# Editing a minibinder against a bacterial DNA methyltransferase

The target is a bacterial adenine-specific, site-specific DNA methyltransferase.

Target sequence: MNQHNLSSFIWSVADLLRGDYKQSEYGKVILPFTVLRRLDCVLAPTKEAVLKEKQKREDAGINPEPFLLKKSGLLFYNTSPLDIKKLMGDQDNIAENMFSYIDAFSPAVRDIFECFDFHTQVQRLDKAGLLYLVTEKFANIDLHPEFVSTGVA

Starting binder: MSELGRLIEELIGLILKLLKVIREIKQFLKEDGDEEEIAEKIKEAKRIIKKIVKVMPKIVKEFEKIIEEGEEEEEEEEEE

The two are predicted to dock like this:
Amino acid sequence: MNQHNLSSFIWSVADLLRGDYKQSEYGKVILPFTVLRRLDCVLAPTKEAVLKEKQKREDAGINPEPFLLKKSGLLFYNTSPLDIKKLMGDQDNIAENMFSYIDAFSPAVRDIFECFDFHTQVQRLDKAGLLYLVTEKFANIDLHPEFVSTGVA
Amino acid sequence: MSELGRLIEELIGLILKLLKVIREIKQFLKEDGDEEEIAEKIKEAKRIIKKIVKVMPKIVKEFEKIIEEGEEEEEEEEEE
């Protein structure tokens, strides 16, 4: 992502927050959402395979977790059938579905979002009527490493 | 690459590296691994966390600069 597109995006998110957040608090929302969306984008290529592996192992009565890391080819996984874009399909339940999505990450990733205090920020955004709008902004941006870090290989 | 883009890439890379180290620590503890190797991995995790703590305020500062620039542009566009 080049600087112009990233700057315009950050400004658009800040504009949504302006009435309900102090400027010093914008990072409490933008930073964890940026991390979440980046991980969401990285999961996408293998997500279907991971979900199939989970079902296969659960049908066999086996703990799927060791196999999910191998199937994802990553240092983490997410076992939810949701992703950030799919959250847009159910506006009325977006907070509940967001928590379900976050809770479906492998344990170390869940710990990172706890350090961000992200649960609190999701609740605050939902109470302000902003959660869907902010999530939609991040759903529409592609933060896959190949798009953000061209030339870093 | 913008400074904000570089910082975000650095942060994501550090988070992924930290996840790897945490997984290795958990594996060593589960297998009753060598105490010296576990200590070395904990040192690596602490070093990564220190880098994350240094990068995060820089990202927030870049957010603030972008927001201020956007507000200035909005005001200039309202001039008729």
């Amino acid at each position: 992502m080049n600087q112009h597109n990233l700057s315009s995006f950050i400004w658009s998110v800040a504009d949504l927050l302006r009435g309900d957040y102090k400027q010093s608090e914008y990072g409490k929302v933008i930073l964890p959402f940026t991390v979440l969306r980046r991980l969401d984008c990285v999961l996408a290529p293998t997500k279907e395979a991971v979900l199939k592996e989970k079902q296969k192992r659960e049908d066999a009565g086996i703990n799927p977790e060791p196999f999910l890391l191998k199937k994802s080819g990553l240092l983490f996984y997410n076992t939810s059938p949701l992703d950030i874009k799919k959250l847009m399909g159910d506006q009325d339940n977006i907070a509940e579905n967001m928590f379900s999505y976050i809770d479906a990450f492998s344990p170390a990733v869940r710990d990172i979002f706890e350090c961000f205090d992200f649960h609190t920020q999701v609740q605050r955004l939902d109470k302000a009527g902003l959660l869907y709008l902010v999530t939609e902004k991040f759903a529409n941006i592609d933060l896959h490493p190949e798009f953000v870090s061209t030339g870093v290989a | 690459m913008s400074e904000l883009g570089r910082l975000i890439e650095e942060l994501i890379g550090l988070i992924l590296k930290l996840l790897k180290v945490i997984r290795e620590i958990k594996q060593f503890l589960k297998e009753d691994g060598d105490e010296e190797e576990i200590a070395e991995k904990i040192k690596e995790a602490k070093r990564i966390i220190k880098k994350i703590v240094k990068v995060m305020p820089k990202i927030v500062k870049e957010f603030e600069k972008i927001i201020e620039e956007g507000e200035e542009e909005e005001e200039e566009e309202e001039e008729e």

All structures and effects described here come from computation rather than experiment.

## 1. Leu16→Pro

Leu16 lies in the first helix of the starting binder, which has no reliable placement on the target. Which way, if any, does Leu16→Pro move predicted binding?

Downward. The binder remains unplaced, and proline probably disrupts the helix.

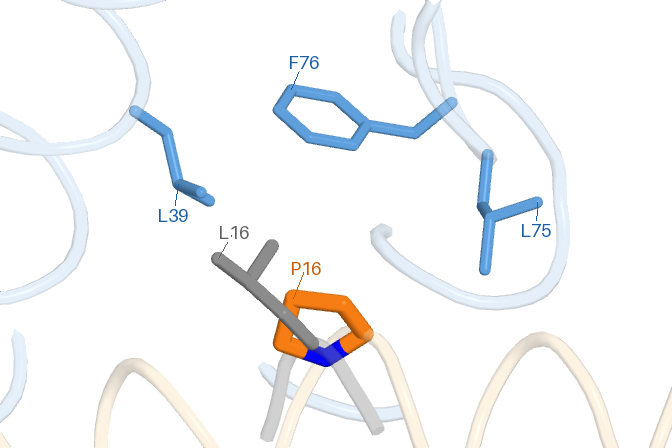
Leu16→Pro near target Leu39, Leu75 and Phe76, with the old side chain gray, the new one orange and target residues blue. The close-ups each come from a single predicted structure, whose polar contacts are dashed; some don't hold up in repeat predictions, and the text doesn't count them.

## 2. Glu9→Leu and Ile22→Met

Neither first-helix residue has a dependable partner. Does this variant retain, exceed or fall short of the starting design's predicted binding?

It falls short. With the placement still uncertain, contacts cannot say why.

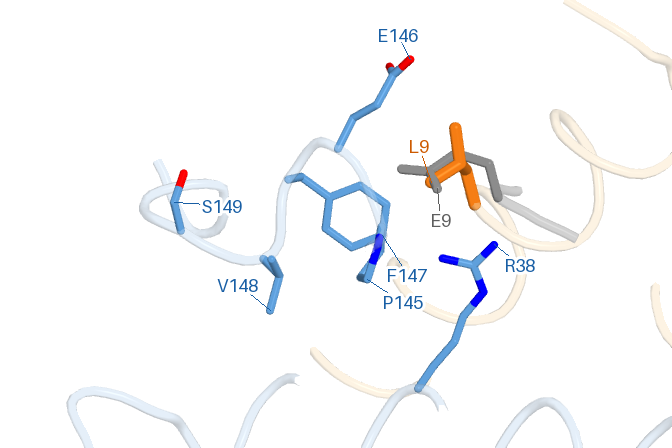
Glu9→Leu near target Arg38 and the stretch from Pro145 to Ser149.

## 3. Ile59→Trp and Ile67→Leu

These second-helix isoleucines also lack established contacts. Is predicted binding gained or reduced?

Reduced. No trustworthy complex emerges to explain it, so the starting design remains the running best.

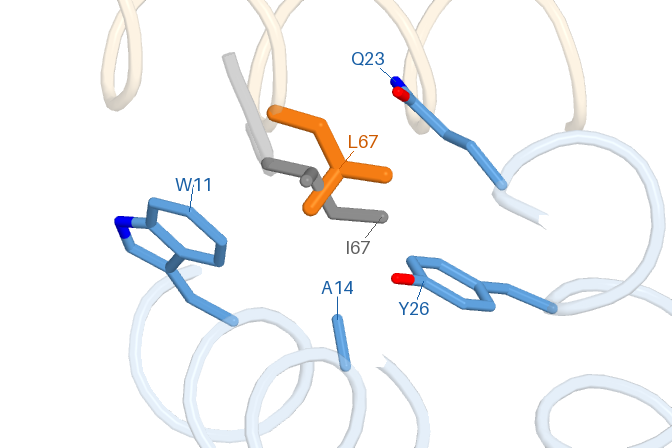
Ile67→Leu near target Trp11, Ala14, Gln23 and Tyr26.

## 4. Gly5→Ala and Ile12→Phe

Both first-helix positions have no known partners. Is this variant worth synthesizing for tighter binding?

Likely yes: predicted binding improves, and it becomes the running best. The binder now has a defined position, with Ala5 grazing target Leu6 and Phe12 resting against target Arg38 and Leu39. Alanine may steady the helix while the ring adds nonpolar contact, but their contributions cannot be separated.

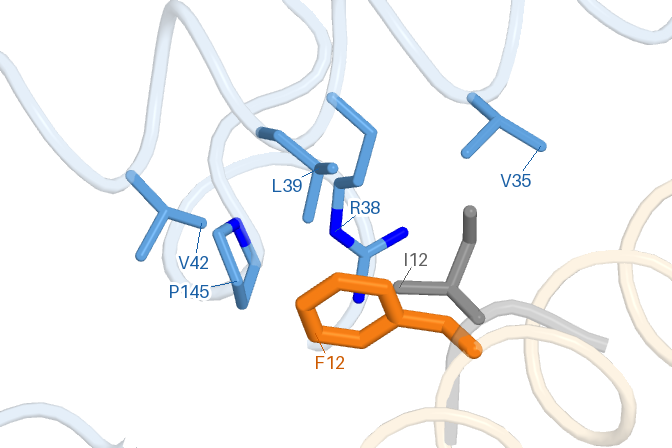
Ile12→Phe beside target Val35, Arg38 and Leu39.

## 5. Leu19→Ile and Glu79→Ser

Leu19, in the first helix, nestles against target Leu75, Phe76, Ala108 and Val109. Glu79, at the second helix's far end, has no lasting contact. In what direction do these edits move predicted binding?

It stays about level, and neither is kept. Ile19 trades target Phe76 for Ile112, apparently an even hydrophobic exchange, and Ser79 stays free.

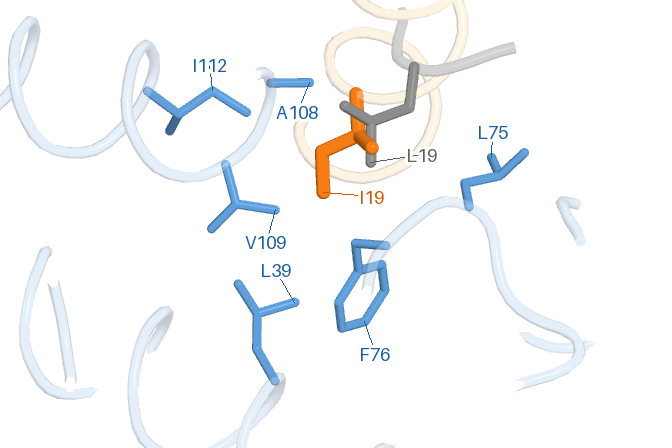
Leu19→Ile among target Leu75, Phe76, Ala108, Val109 and Ile112.

## 6. Phe12→Ile and Leu16→Ile

Phe12 meets target Arg38 and Leu39, and Leu16 meets target Leu75. Does the variant match, exceed or fall short of the running best?

Its predicted binding falls short, and the placement becomes uncertain again. Since Ala5 is still present, this hints that the ring at 12 matters, though Ile16 may share responsibility.

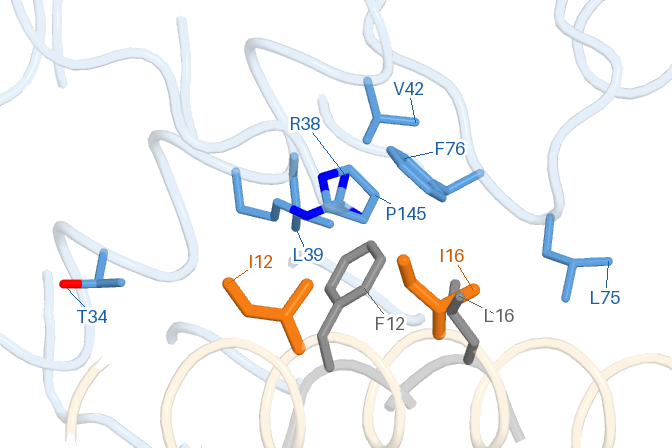
Phe12→Ile and Leu16→Ile near target Arg38, Leu39 and Leu75.

## 7. Glu9→Lys and Leu19→Tyr

Glu9 forms a salt bridge with target Arg38, while Leu19 occupies the hydrophobic patch around target Val109. Is binding expected to be gained or reduced?

Greatly reduced, and the binder loses its defined position. Lysine could repel the arginine, and tyrosine could crowd the patch.

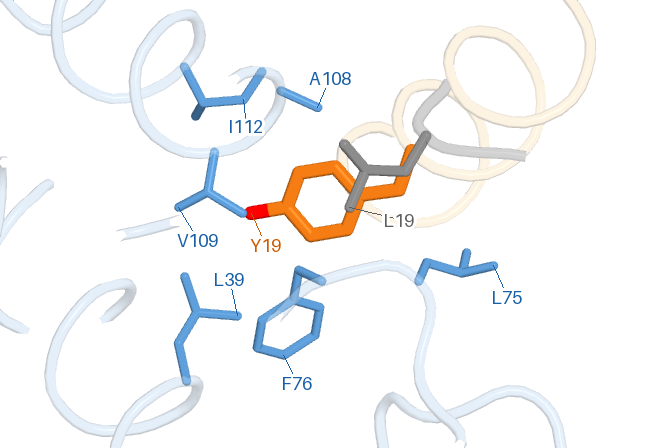
Leu19→Tyr near target Leu75, Phe76, Ala108 and Val109.

## 8. Val60→Tyr

Val60, in the second helix, sits against target Gly27. Would this variant be worth making?

Probably: it is predicted to bind better and becomes the running best. Tyr60 keeps that contact and reaches target Leu31. Glycine has no side chain, which likely leaves room for a ring to lie across the target helix.

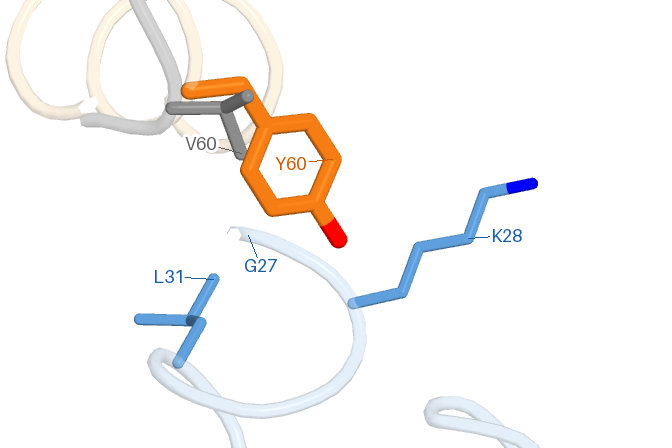
Val60→Tyr beside target Gly27, Lys28 and Leu31.

## 9. Ile8→Arg

Ile8, in the first helix, only brushes target Leu6 and Thr34. Which way does Ile8→Arg shift modelled binding?

Downward. Arg8 lands near target Arg38, and repulsion between positive charges plausibly outweighs a new contact between binder Ile67 and target Ile10.

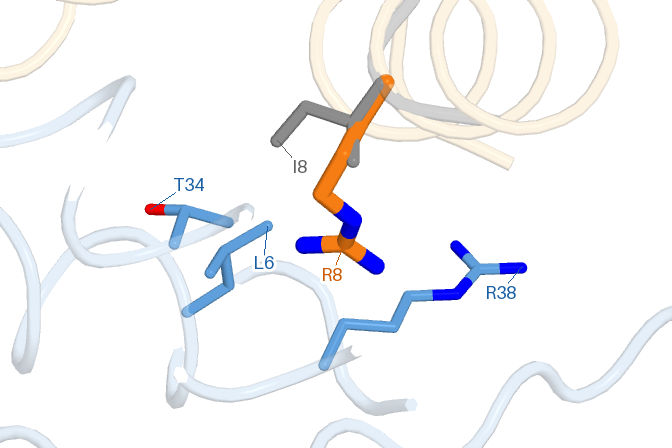
Ile8→Arg near target Leu6, Thr34 and Arg38.

## 10. Glu68→Leu

Glu68, in the second helix, just reaches target Gln23. Does this variant retain, exceed or fall short of the running best's predicted binding?

It roughly retains it and is not adopted. Leu68 makes equally light contact, suggesting a peripheral position. A new hydrogen bond from binder Glu71 to target Gln23 brings no evident benefit.

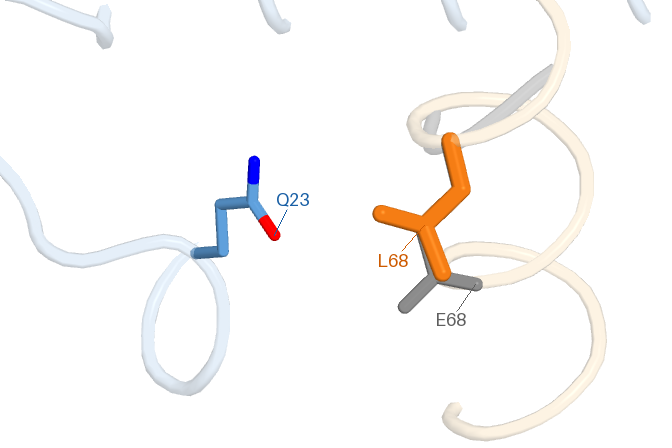
Glu68→Leu beside target Gln23.

## 11. Glu9→Ser

Glu9 still pairs with target Arg38. Is predicted binding gained or reduced with serine there?

Reduced. Short, neutral Ser9 scarcely reaches the arginine, and binder Ser2 loses contact with target Gln3. This lone edit suggests that the salt bridge helps.

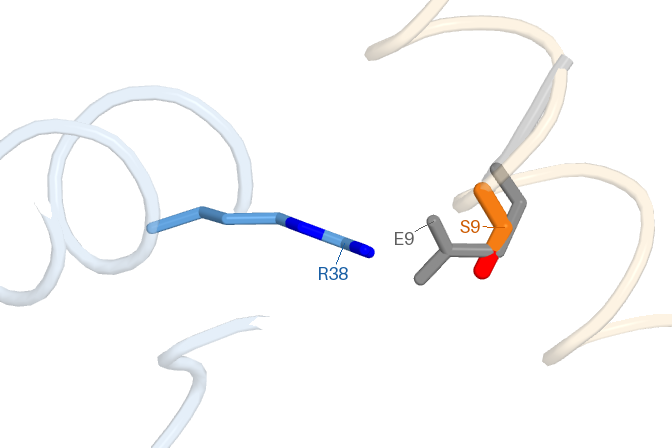
Glu9→Ser beside target Arg38.

## 12. Phe12→His and Phe63→Tyr

Phe12 now lies against target Val35 and Arg38. Phe63, in the second helix, covers target Ile10, Gly27, Ile30 and Leu31. Is this variant worth synthesizing?

No, it is predicted to bind far worse. His12 keeps Arg38 but loses Val35, while Tyr63 keeps the same neighbors. Both edits bring polar atoms to largely nonpolar surfaces, so either may be costly.

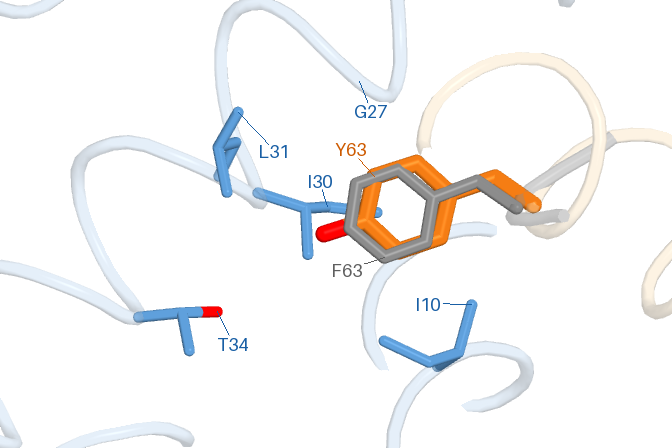
Phe63→Tyr among target Ile10, Gly27, Ile30 and Leu31.

## 13. Met1→Ser and Ile22→Lys

Met1, ahead of the first helix, has no consistent partner, and Ile22 touches target Ala108. Where do these edits move predicted binding?

Upward, giving a new running best. Lys22 keeps Ala108 and adds a salt bridge to target Asp111. Ser1 skims target Gln3, and binder Leu16 leaves target Leu75. The charge pair is a plausible cause, though neither edit is tested alone.

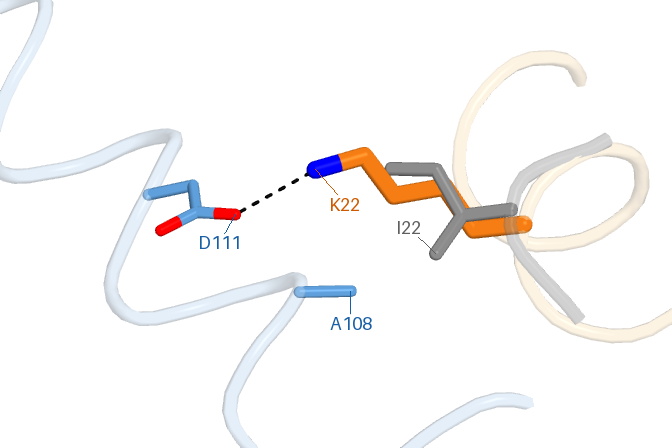
Ile22→Lys beside target Ala108 and Asp111.

## 14. Ile15→Leu

Ile15, in the first helix, fits against target Val35 and Ile112. Does this variant match, exceed or trail the running best?

It about matches it in predicted binding, so Ile15 stays. Leucine touches the same residues, suggesting that either hydrophobic shape serves.

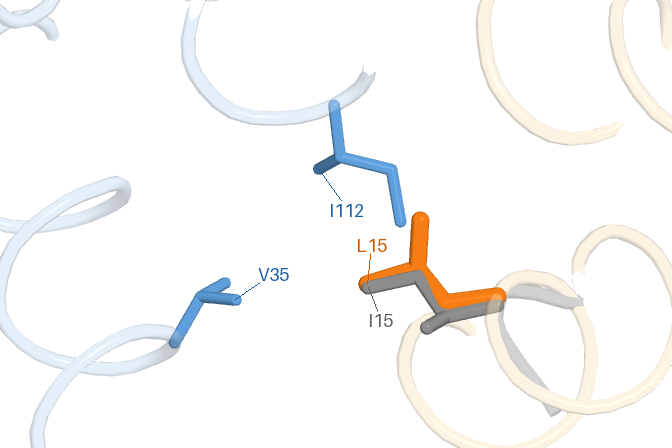
Ile15→Leu beside target Val35 and Ile112.

## 15. Phe63→Met

Phe63 still spans target Ile10, Gly27, Ile30 and Leu31. Is modelled binding gained or reduced with methionine?

Gained, and the edit is carried forward. Met63 keeps only Ile30 and Leu31, and binder Ser2 loses target Gln3, so the contacts do not explain the gain. A flexible nonpolar chain may simply fit more comfortably than a ring.

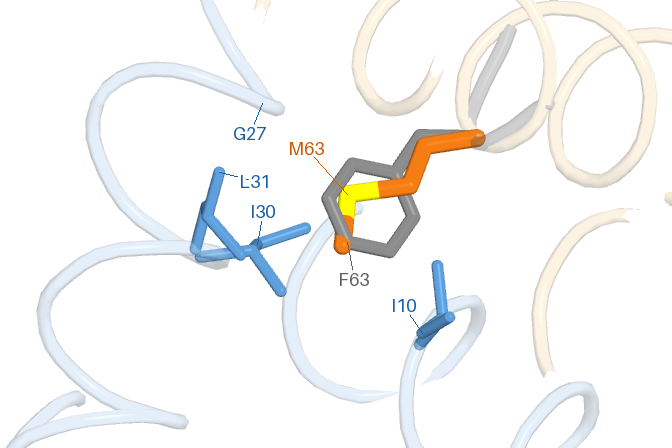
Phe63→Met among target Ile10, Gly27, Ile30 and Leu31.

## 16. Leu11→Phe and Leu16→Glu

In the first helix, Leu11 contacts target Leu31, and Leu16 now contacts target Ala153. Is this variant worth making?

No, it is expected to bind worse. Phe11 adds target Val35 and Phe116, and binder Leu4 gains target Ile10, but Glu16 leaves Ala153 and only grazes target Leu75. Binder Ile15 also loses Val35, and Met63 loses Leu31. The ring may displace its neighbors, or the charge may suit its nonpolar surroundings poorly.

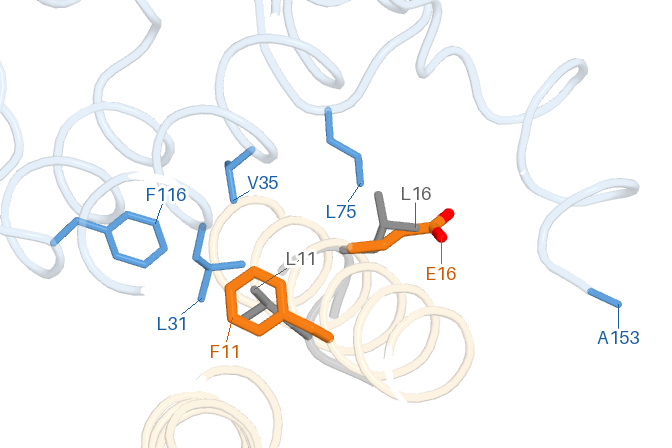
Leu11→Phe and Leu16→Glu near target Leu31, Val35, Leu75, Phe116 and Ala153.

## 17. Arg23→Leu and Phe28→Leu

In the first helix, Arg23 leans on target Leu75, while Phe28 has no regular partner. Which way, if any, does predicted binding move?

It stays about the same, and the edits are dropped. Leu23 adds target Leu69, perhaps too peripheral to matter, and Leu28 remains out of contact.

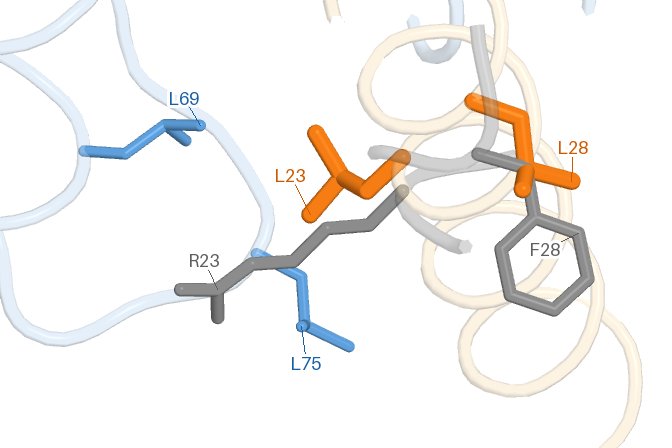
Arg23→Leu and Phe28→Leu, with target Leu69 and Leu75.

## The overall best design

Variant 15 is the best, with a confidently modelled interface and far better predicted binding than the start. It carries Met1→Ser, Gly5→Ala, Ile12→Phe, Ile22→Lys, Val60→Tyr and Phe63→Met.

Final binder: SSELARLIEELFGLILKLLKVKREIKQFLKEDGDEEEIAEKIKEAKRIIKKIVKVMPKIYKEMEKIIEEGEEEEEEEEEE

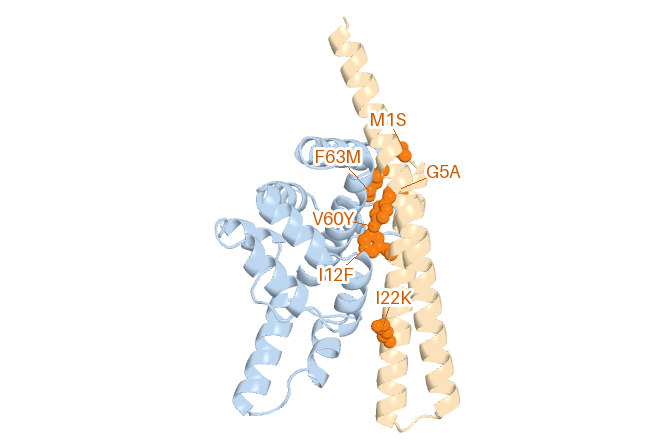
The final complex, with the target pale blue, the binder pale orange and side chains that differ from the start as orange spheres.

## What this target wants

The predictions favor a hydrophobic face spread over both binder helices. On the first, Phe12 meets target Val35, Arg38, Val152 and Ala153, with Leu11 and Leu16 alongside. Leucine or isoleucine serves at 15, against target Val35 and Ile112, and at 19, against target Leu75, Ala108 and Val109.

On the second helix, they favor tyrosine at 60, over target Gly27, and flexible methionine at 63, against target Ile30 and Leu31. Binder Ile59, Ile66 and Ile67 extend this surface to target residues including Leu31, Trp11 and Ile10.

At the edges, the best design pairs Lys22 with target Asp111 and Glu71 with target Arg18. Glutamate is also favored at 9, although in the final model it lies against target Thr150 instead of bridging to Arg38.

The predictions argue against positive charge near target Arg38, proline within the first helix and, less certainly because those edits come in pairs, polar groups at 12, 16 and 63 or aromatic rings at 11 and 19. Added hydrophobicity at 23 or 68 shows no predicted benefit.